Side-chain replacements in a nanobody designed against ribosomal protein uL23

The target was the bacterial large ribosomal subunit protein uL23: MEARDVILRPVVTESSMADIDDKRYTFDVDTRATKTQIKSAIEEIFDVKVIKLNVMNVKGHLKRQGRYSGYTKKRRKAIVTLSADSKEIKLFNEE

The starting nanobody, numbered sequentially along its chain, was: QVQLQESGGGLVQAGGSLRLSCAVSGSSIRFYFMDWYRQAPGKQRELVASLFLERYTKYADSVKGRFTITRDNAKNTVYLQMNSLKPEDTAVYYCHARGVPEDSPDDILDYWGQGTQVTVSS

Here is the predicted structure of the unmutated complex.
């Protein structure tokens, strides 16, 4: 599984944005990705050093789609913590 | 509905340059992986360049230093600047987008352009 197949998108919420001050970043990741694959993908794509990785599975929610009901797909989130001397991850083009 | 429209392909002499464009309609590409792939006759499609978050790039070894992928947010367009072209660069070049649509956050979708032919003559 290629690094670009592992990382789906950054999670951008008030909570996740506050965590950036502590060098913590949250991503949606492929549901089949292992911790090793996620760490490697983040370090490869962003050229950073990950010292801590927390992964959680987010179960689907019941949702109505037209006249049918079904559950949304499960998601997998990863919270990565970078080393103190690592580069930061730039989520926005602020420069 | 997200659509990708490539342009800029053609015939060029070895050592020449071309700039490919991929105009994206139907969605902002802010958090998408934007890629260029190519496929020569009888070969598998290969990744040429990838751009994530406007600054995180990856290039195939065969094109490093010669090709540059960029994005223009105002035009919602991705470019591939191809310099010092070689006959080996002859292929159909495809724009590719992979991401999670904002209005359907439970899905990961891939979108492909139709391809543009690049022919490099010796």
């Amino acid at each position: 599984m290629e690094a670009r197949d592992v990382i789906l998108r950054p999670v951008v919420t008030e909570s996740s944005m506050a965590d950036i001050d502590d060098k913590r970043y949250t991503f949606d990741v492929d549901t089949r990705a292992t911790k090793t694959q996620i760490k490697s993908a983040i370090e490869e794509i962003f050229d950073v050093k990950v010292i801590k990785l927390n992964v959680m599975n987010v179960k689907g929610h019941l949702k109505r789609q037209g006249r049918y009901s079904g559950y949304t797909k499960k998601r997998r989130k990863a919270i990565v913590t970078l080393s103190a001397d690592s580069k930061e991850i730039k989520l926005f083009n602020e420069e | 509905q997200v659509q990708l429209q490539e342009s800029g392909g053609g015939l060029v002499q070895a050592g020449g340059s071309l700039r490919l464009s991929c105009a994206v309609s139907g969605s902002s590409i802010r958090f998408y992986f934007m890629d260029w792939y190519r496929q020569a006759p009888g070969k598998q499609r290969e990744l040429v360049a990838s751009l994530f978050l406007e600054r995180y790039t990856k290039y195939a070894d065969s094109v490093k230093g010669r090709f540059t992928i960029t994005r223009d947010n105002a035009k919602n367009t991705v470019y591939l600047q191809m310099n010092s072209l070689k006959p080996e660069d002859t292929a159909v070049y495809y724009c590719h987008a992979r991401g999670v649509p904002e209005d359907s956050p439970d899905d990961i979708l891939d979108y492909w352009g139709q391809g543009t032919q690049v022919t490099v003559s010796s």

All structures and binding effects described here were computed, and only experiments could confirm them.

The first round combined R55F in CDR2 with D106Q in CDR3, and the pair was predicted to be tolerated, leaving binding about the same. Arginine 55 had rested against target K90, while phenylalanine also reached F92 and N93. Aspartate 106 had touched target T72, whereas glutamine lay against T31 and hydrogen-bonded to the backbone of V29 and T31. The extra contacts brought no net benefit, so the starting design remained the parent sequence.

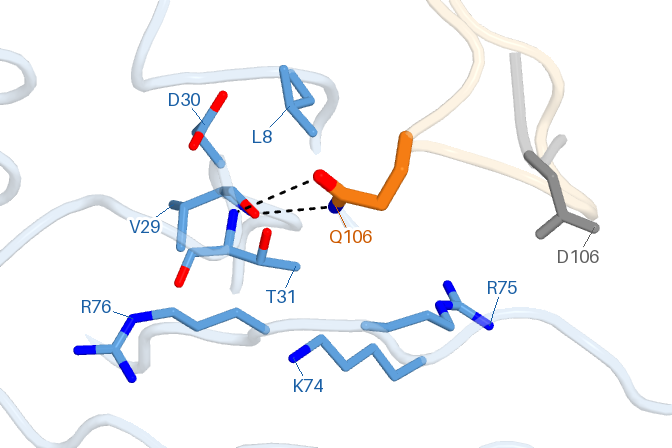
D106Q near target V29 and T31, with the old binder laid onto the new pose, the old side chain in gray, the new one in orange and target residues in blue. Throughout, dashed lines are the polar contacts of just the one model drawn; a bond that most other predictions lack is treated as absent in the text.

With F33Y in CDR1, computed binding went up. Phenylalanine had packed against target R4; tyrosine kept that contact and added a hydrogen bond to the backbone of target I7. Binder L53 also gained contact with target P10. The likely advantage was that a hydroxyl could reach a backbone partner without sacrificing the ring's packing. This variant became the parent sequence.

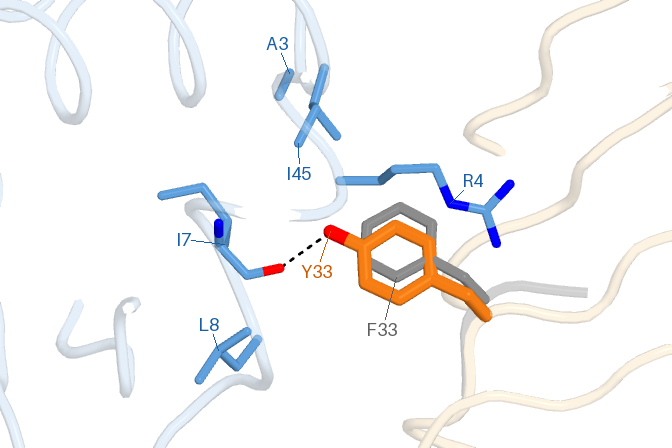
F33Y beside target R4, I7 and L8.

The nearby replacement D35Y gave a predicted loss and was dropped. Aspartate had formed a salt bridge with target R4, and tyrosine merely packed against it. A neutral ring apparently compensated poorly for a carboxylate facing the positive guanidinium group.

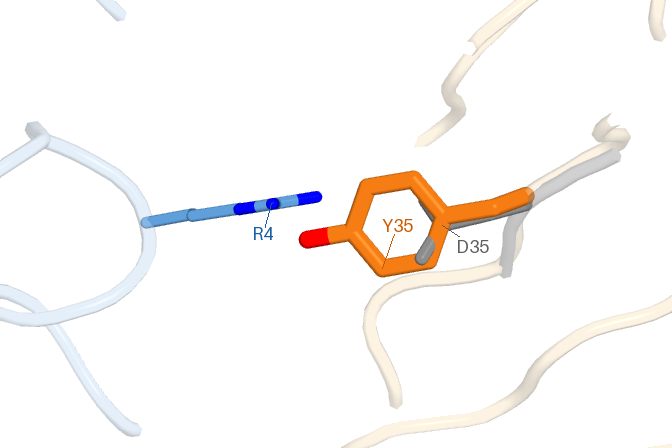
D35Y beside target R4.

K58M/V100S was predicted to be advantageous. In CDR2, a lysine salt bridge with target E44 gave way to methionine packing on I45. In CDR3, valine had leaned on target R9, and serine instead hydrogen-bonded to it. Binder Y37 and L47 also picked up contacts with target R4, although binder D107 lost its salt bridge to target K73. Each new side chain suited its partner, one nonpolar and one polar, but their contributions could not be separated. Both entered the parent sequence.

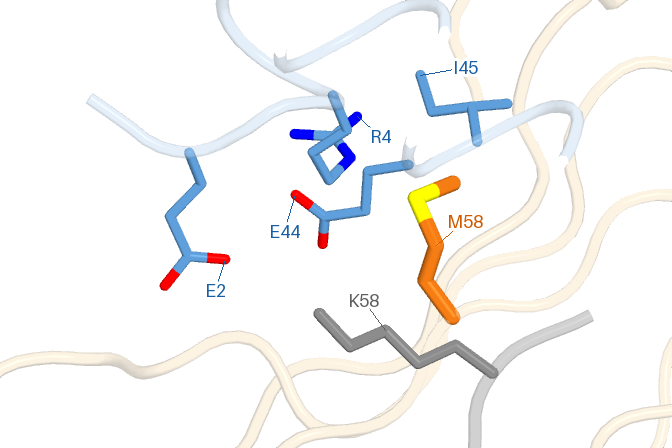
K58M near target E44 and I45.

Computed binding fell sharply with R55I/E102Y. Arginine 55 had packed on target K90 and hydrogen-bonded to the backbone of K90 and F92. Isoleucine, whose side chain cannot form such bonds, touched target F46 instead, and binder L53 lost its contacts with target P10 and L91. Neither glutamate nor tyrosine at CDR3 position 102 made a steady contact, which cast suspicion on the CDR2 replacement. The pair was discarded.

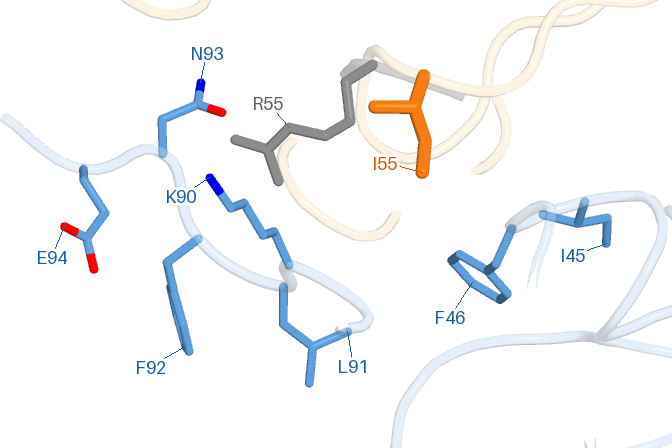
R55I near target F46, K90 and F92.

Y32R/F52Y brought a large predicted loss and was not kept. In CDR1, tyrosine 32 had covered target R9 and P10, whereas arginine found no stable partner, perhaps because its charge was unwelcome beside R9. In CDR2, phenylalanine 52 had packed among target I7, P10, I45 and F46, and tyrosine retained only F46. A hydroxyl may have fitted poorly in that nonpolar patch, though either replacement could have been responsible.

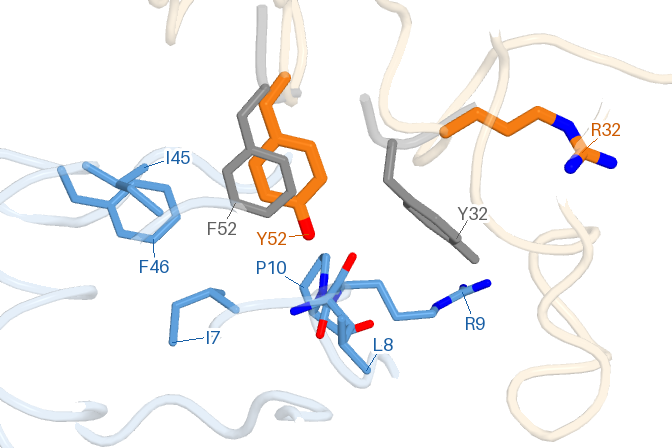
F52Y and Y32R with target I7, R9, P10, I45 and F46.

Y33T/D35P/F52V was predicted to be severely damaging, and the parent sequence stood. No reliable binding arrangement emerged, so the new contacts could not be read. The replacements removed the tyrosine that engaged target R4 and I7, the aspartate paired with R4, and the phenylalanine in the nonpolar patch. Proline may also have disturbed the binder's own strand.

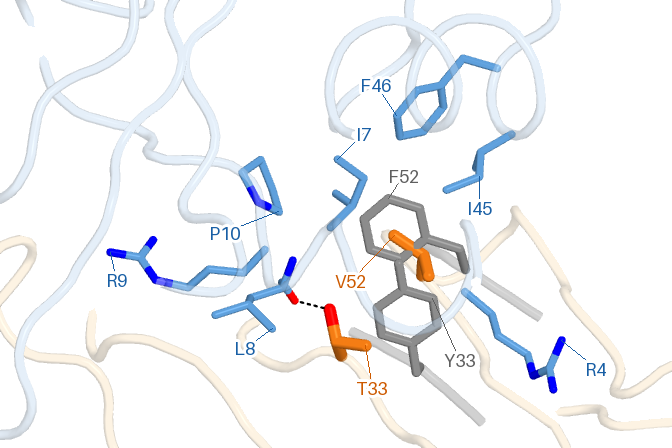
F52V and Y33T with target R4, I7, P10, I45 and F46.

For S50Y/Y56K/I108A, computed binding again went far down, and the model could not place the binder with confidence. In the parent sequence, CDR2 serine 50 had only grazed target R4, tyrosine 56 had packed on F46 and bonded to the K90 backbone, and CDR3 isoleucine 108 had rested on L8 and R9. Crowding at the first site or lost packing at the others could explain the result. None was retained.

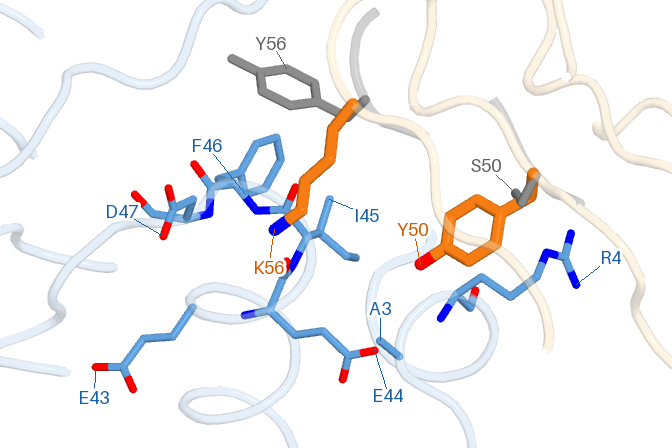
Y56K and S50Y near target R4, I45 and F46, with the variant laid onto the earlier design's pose.

R55I by itself produced a large predicted loss and was set aside. Isoleucine again touched target F46 in place of arginine's backbone bonds to K90 and F92, while binder Y37 and L47 lost hold of target R4. This replacement was thus sufficient for a setback like that of R55I/E102Y. Since phenylalanine had been tolerated in the first round, albeit with another replacement, the difficulty may have been isoleucine's short, branched shape as much as the missing bonds.

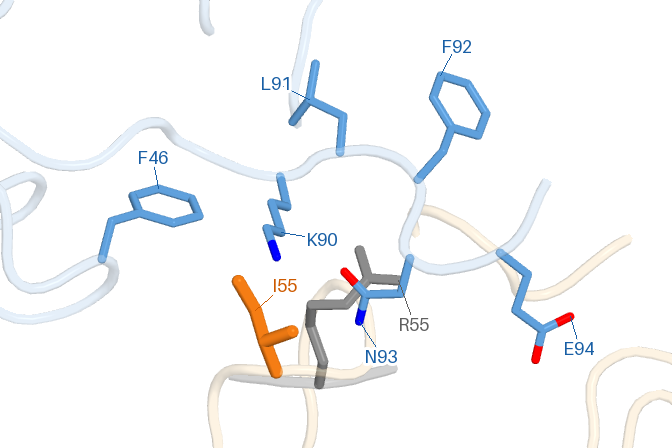
R55I with target F46, K90, L91 and F92.

The CDR3 replacements H96F/S104I/P105L lowered computed binding and were rejected. Histidine 96 had brushed target R4, and phenylalanine made no lasting contact. Isoleucine 104 only skimmed target Q65, where serine had had no partner, and leucine 105 preserved proline's backbone hydrogen bond to target R9. Binder R55 and R98 lost bonds to the backbone of target K90 and R4, respectively. Despite new polar contacts elsewhere, the added hydrophobic bulk seemed to find little to pack against.

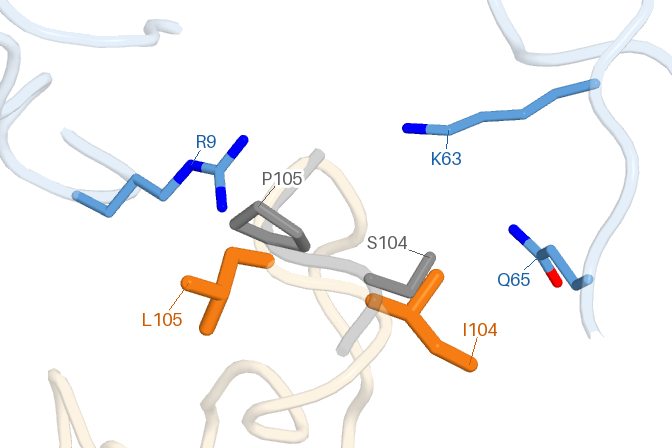
P105L and S104I near target R9, K63 and Q65.

A steep predicted loss followed Y33R/F52L/I108D, which yielded no dependable model of the complex and was abandoned. It put a positive charge where tyrosine had packed on target R4, shrank the side chain in the patch around F46, and placed a carboxylate where isoleucine had covered L8 and R9. Each was a plausible liability, but none could be singled out.

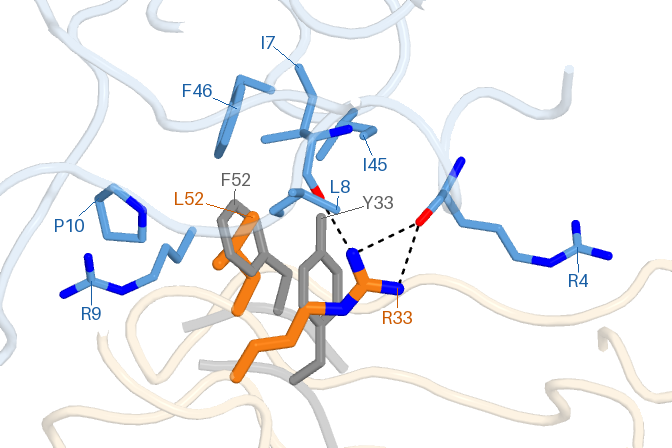
F52L and Y33R with target R4, I7, P10 and F46.

D35I was predicted to be strongly damaging, leaving the parent sequence unchanged. The salt bridge with target R4 dwindled to a glancing contact, and binder M58 came away from target I45. Both tyrosine and isoleucine had now lowered computed binding as single replacements here, suggesting that R4 needed a charged partner more than a nonpolar surface.

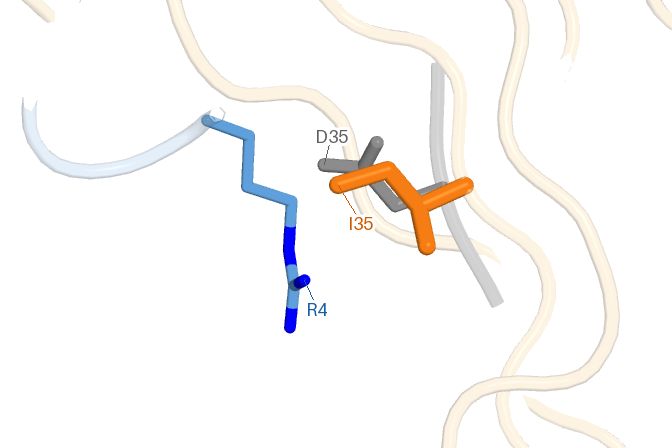
D35I beside target R4.

Computed binding rose with G99A/E102Y/L109Y in CDR3. Positions 99 and 109 had no steady target contact before or after. Glutamate 102 had had none either, but tyrosine now packed against target L8, D28, V29, T31 and R75 and hydrogen-bonded to the backbone of V29, T31 and R76, while its own backbone bonded to R75. These contacts apparently outweighed losses at binder M58, P105 and I108.

Tyrosine 102 had found no partner when combined with R55I, so its engagement seemed to depend on context. Alanine 99 or tyrosine 109 may have helped to shape the loop, although that was not tested separately. All three passed into the parent sequence.

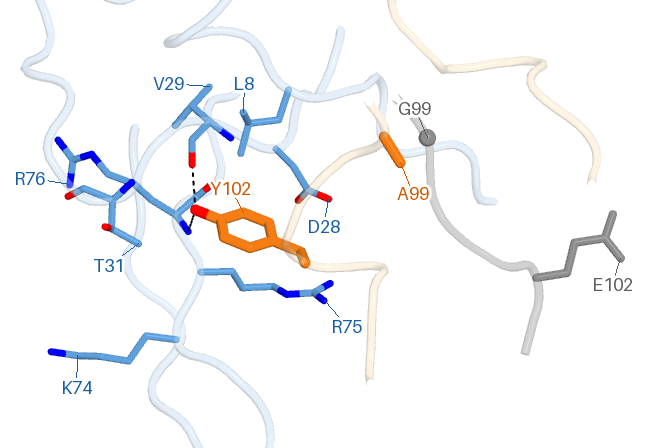
E102Y and G99A with target L8, D28, V29, T31, R75 and R76, the old binder laid onto the new pose.

F52L/Y102E sent computed binding far down and was not adopted. Leucine 52 still touched target F46, as phenylalanine had, but glutamate 102 kept none of the tyrosine's contacts. This supported a role for tyrosine 102 as an anchor, though the smaller side chain at 52 might also have contributed, since binder L53 lost contact with target F46.

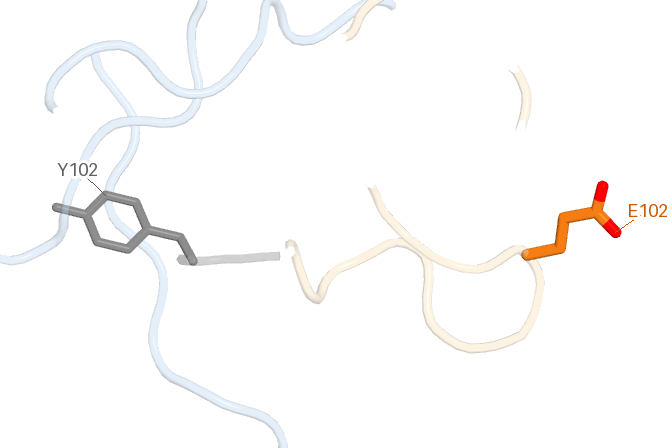
Y102E, with the old binder laid onto the new pose and no target residue close enough to be drawn.

D35Y/F52A/Y56F caused a large predicted loss, with no trustworthy placement of the binder, and was discarded. The variant gave up the aspartate paired with target R4, the ring at 52 that lay against F46, and the hydroxyl at 56, the probable source of a bond to the K90 backbone. D35Y had been unfavorable alone, so the cost of the other two remained uncertain.

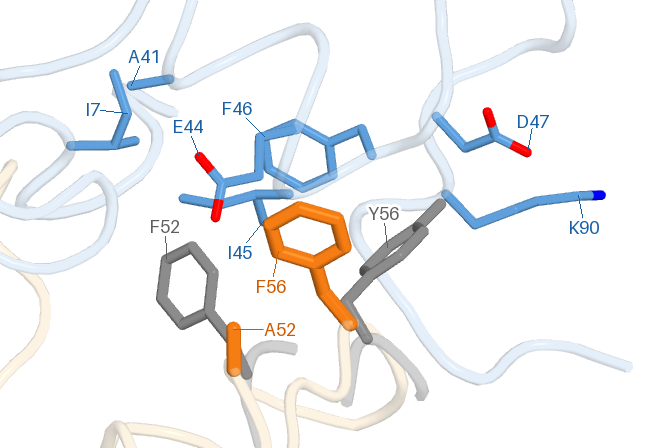
Y56F and F52A near target I45, F46 and K90, with the variant laid onto the earlier design's pose.

I29V in CDR1 was predicted to be severely damaging and was not carried forward. Isoleucine had made no steady contact with the target, yet the valine variant could not be positioned reliably. The contacts did not explain this; isoleucine may have supported the CDR1 loop from within.

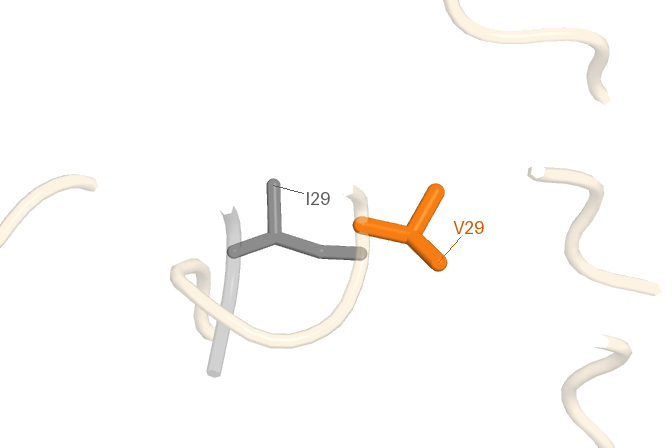
I29V, with no target residue close enough to be drawn.

R55I, applied to the parent sequence that now carried tyrosine 102, lowered computed binding, though less than before. Isoleucine kept arginine's contact with target K90 but lacked its hydrogen bond to N93. Bonds from binder Y37 to target R4 and from the binder Y102 backbone to target R75 also disappeared. Staying against K90 may have softened the penalty, but arginine was retained.

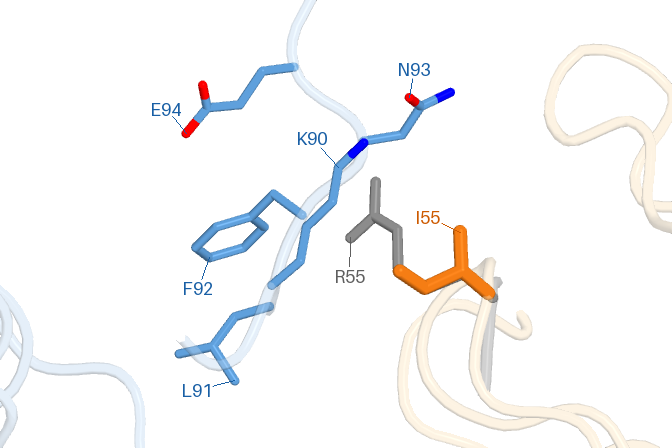
R55I beside target K90, F92 and N93.

With F52I/R55K/R98V, the predicted loss was large and no credible complex was obtained. Phenylalanine 52 had packed on target F46, and arginine 55 had engaged K90 and N93. Arginine 98 in CDR3 had formed a salt bridge with target D5 and bonded to the R4 backbone, despite lying near that residue's like charge. Valine could supply neither interaction, but the blame could not be divided among the replacements, and the parent sequence stood.

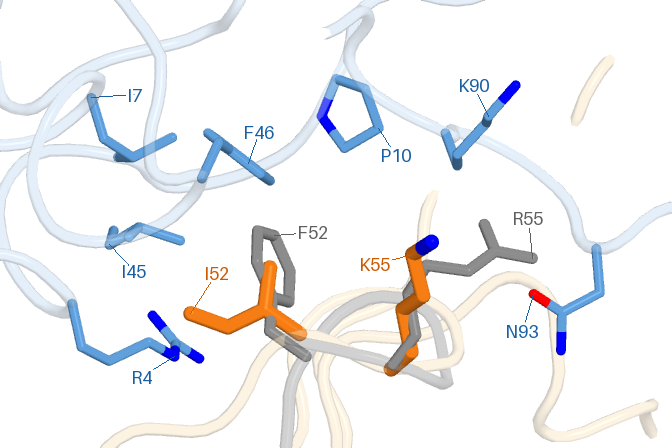
F52I and R55K with target R4, F46, K90 and N93.

The best design overall carried F33Y/K58M/G99A/V100S/E102Y/L109Y. Its computed binding was far better than that of the starting nanobody, and its interface was modelled with confidence: QVQLQESGGGLVQAGGSLRLSCAVSGSSIRFYYMDWYRQAPGKQRELVASLFLERYTMYADSVKGRFTITRDNAKNTVYLQMNSLKPEDTAVYYCHARASPYDSPDDIYDYWGQGTQVTVSS

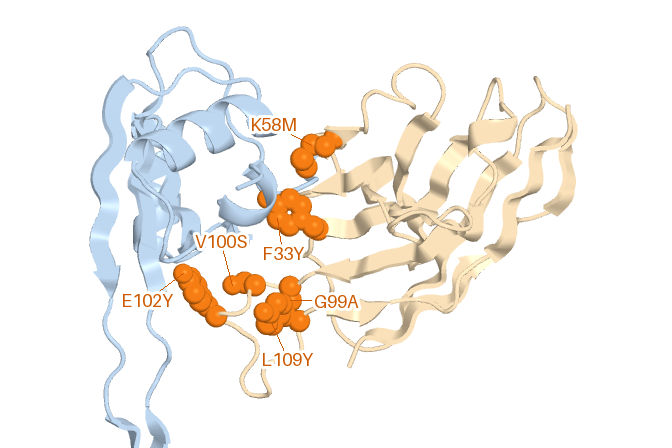
The whole final complex, with the target in pale blue, the binder in pale orange and side chains that differ from the start as orange spheres.

The predictions favored a binder that surrounded target R4 with complementary groups: aspartate 35 for a salt bridge, tyrosine 33 for packing and a bond to the neighboring I7 backbone, and framework tyrosine 37 for a hydrogen bond. Arginine 98 paired with target D5 alongside them. Over the nonpolar surface formed by target P10, V12, F46, L91 and F92, the preferred design placed F31, F52, L53 and Y56, although their individual contributions were never isolated.

At the edge of that surface, the predictions favored a side chain long enough to reach along target K90 toward N93, with arginine 55 the best-supported choice. In CDR3 they favored tyrosine 102, in the company of A99 and Y109, offering a ring to the surface around target L8 and R75 and hydrogen bonds to the adjacent backbone. Methionine 58 and serine 100 were favored as a pair, though the methionine's contact did not persist.

The clearest things to avoid, by these predictions, were tyrosine or isoleucine in place of aspartate 35, isoleucine at 55, and shortening isoleucine 29 despite its lack of target contact. Every combination that replaced phenylalanine 52 also fared badly, as did added hydrophobic bulk in CDR3 that found no surface to cover.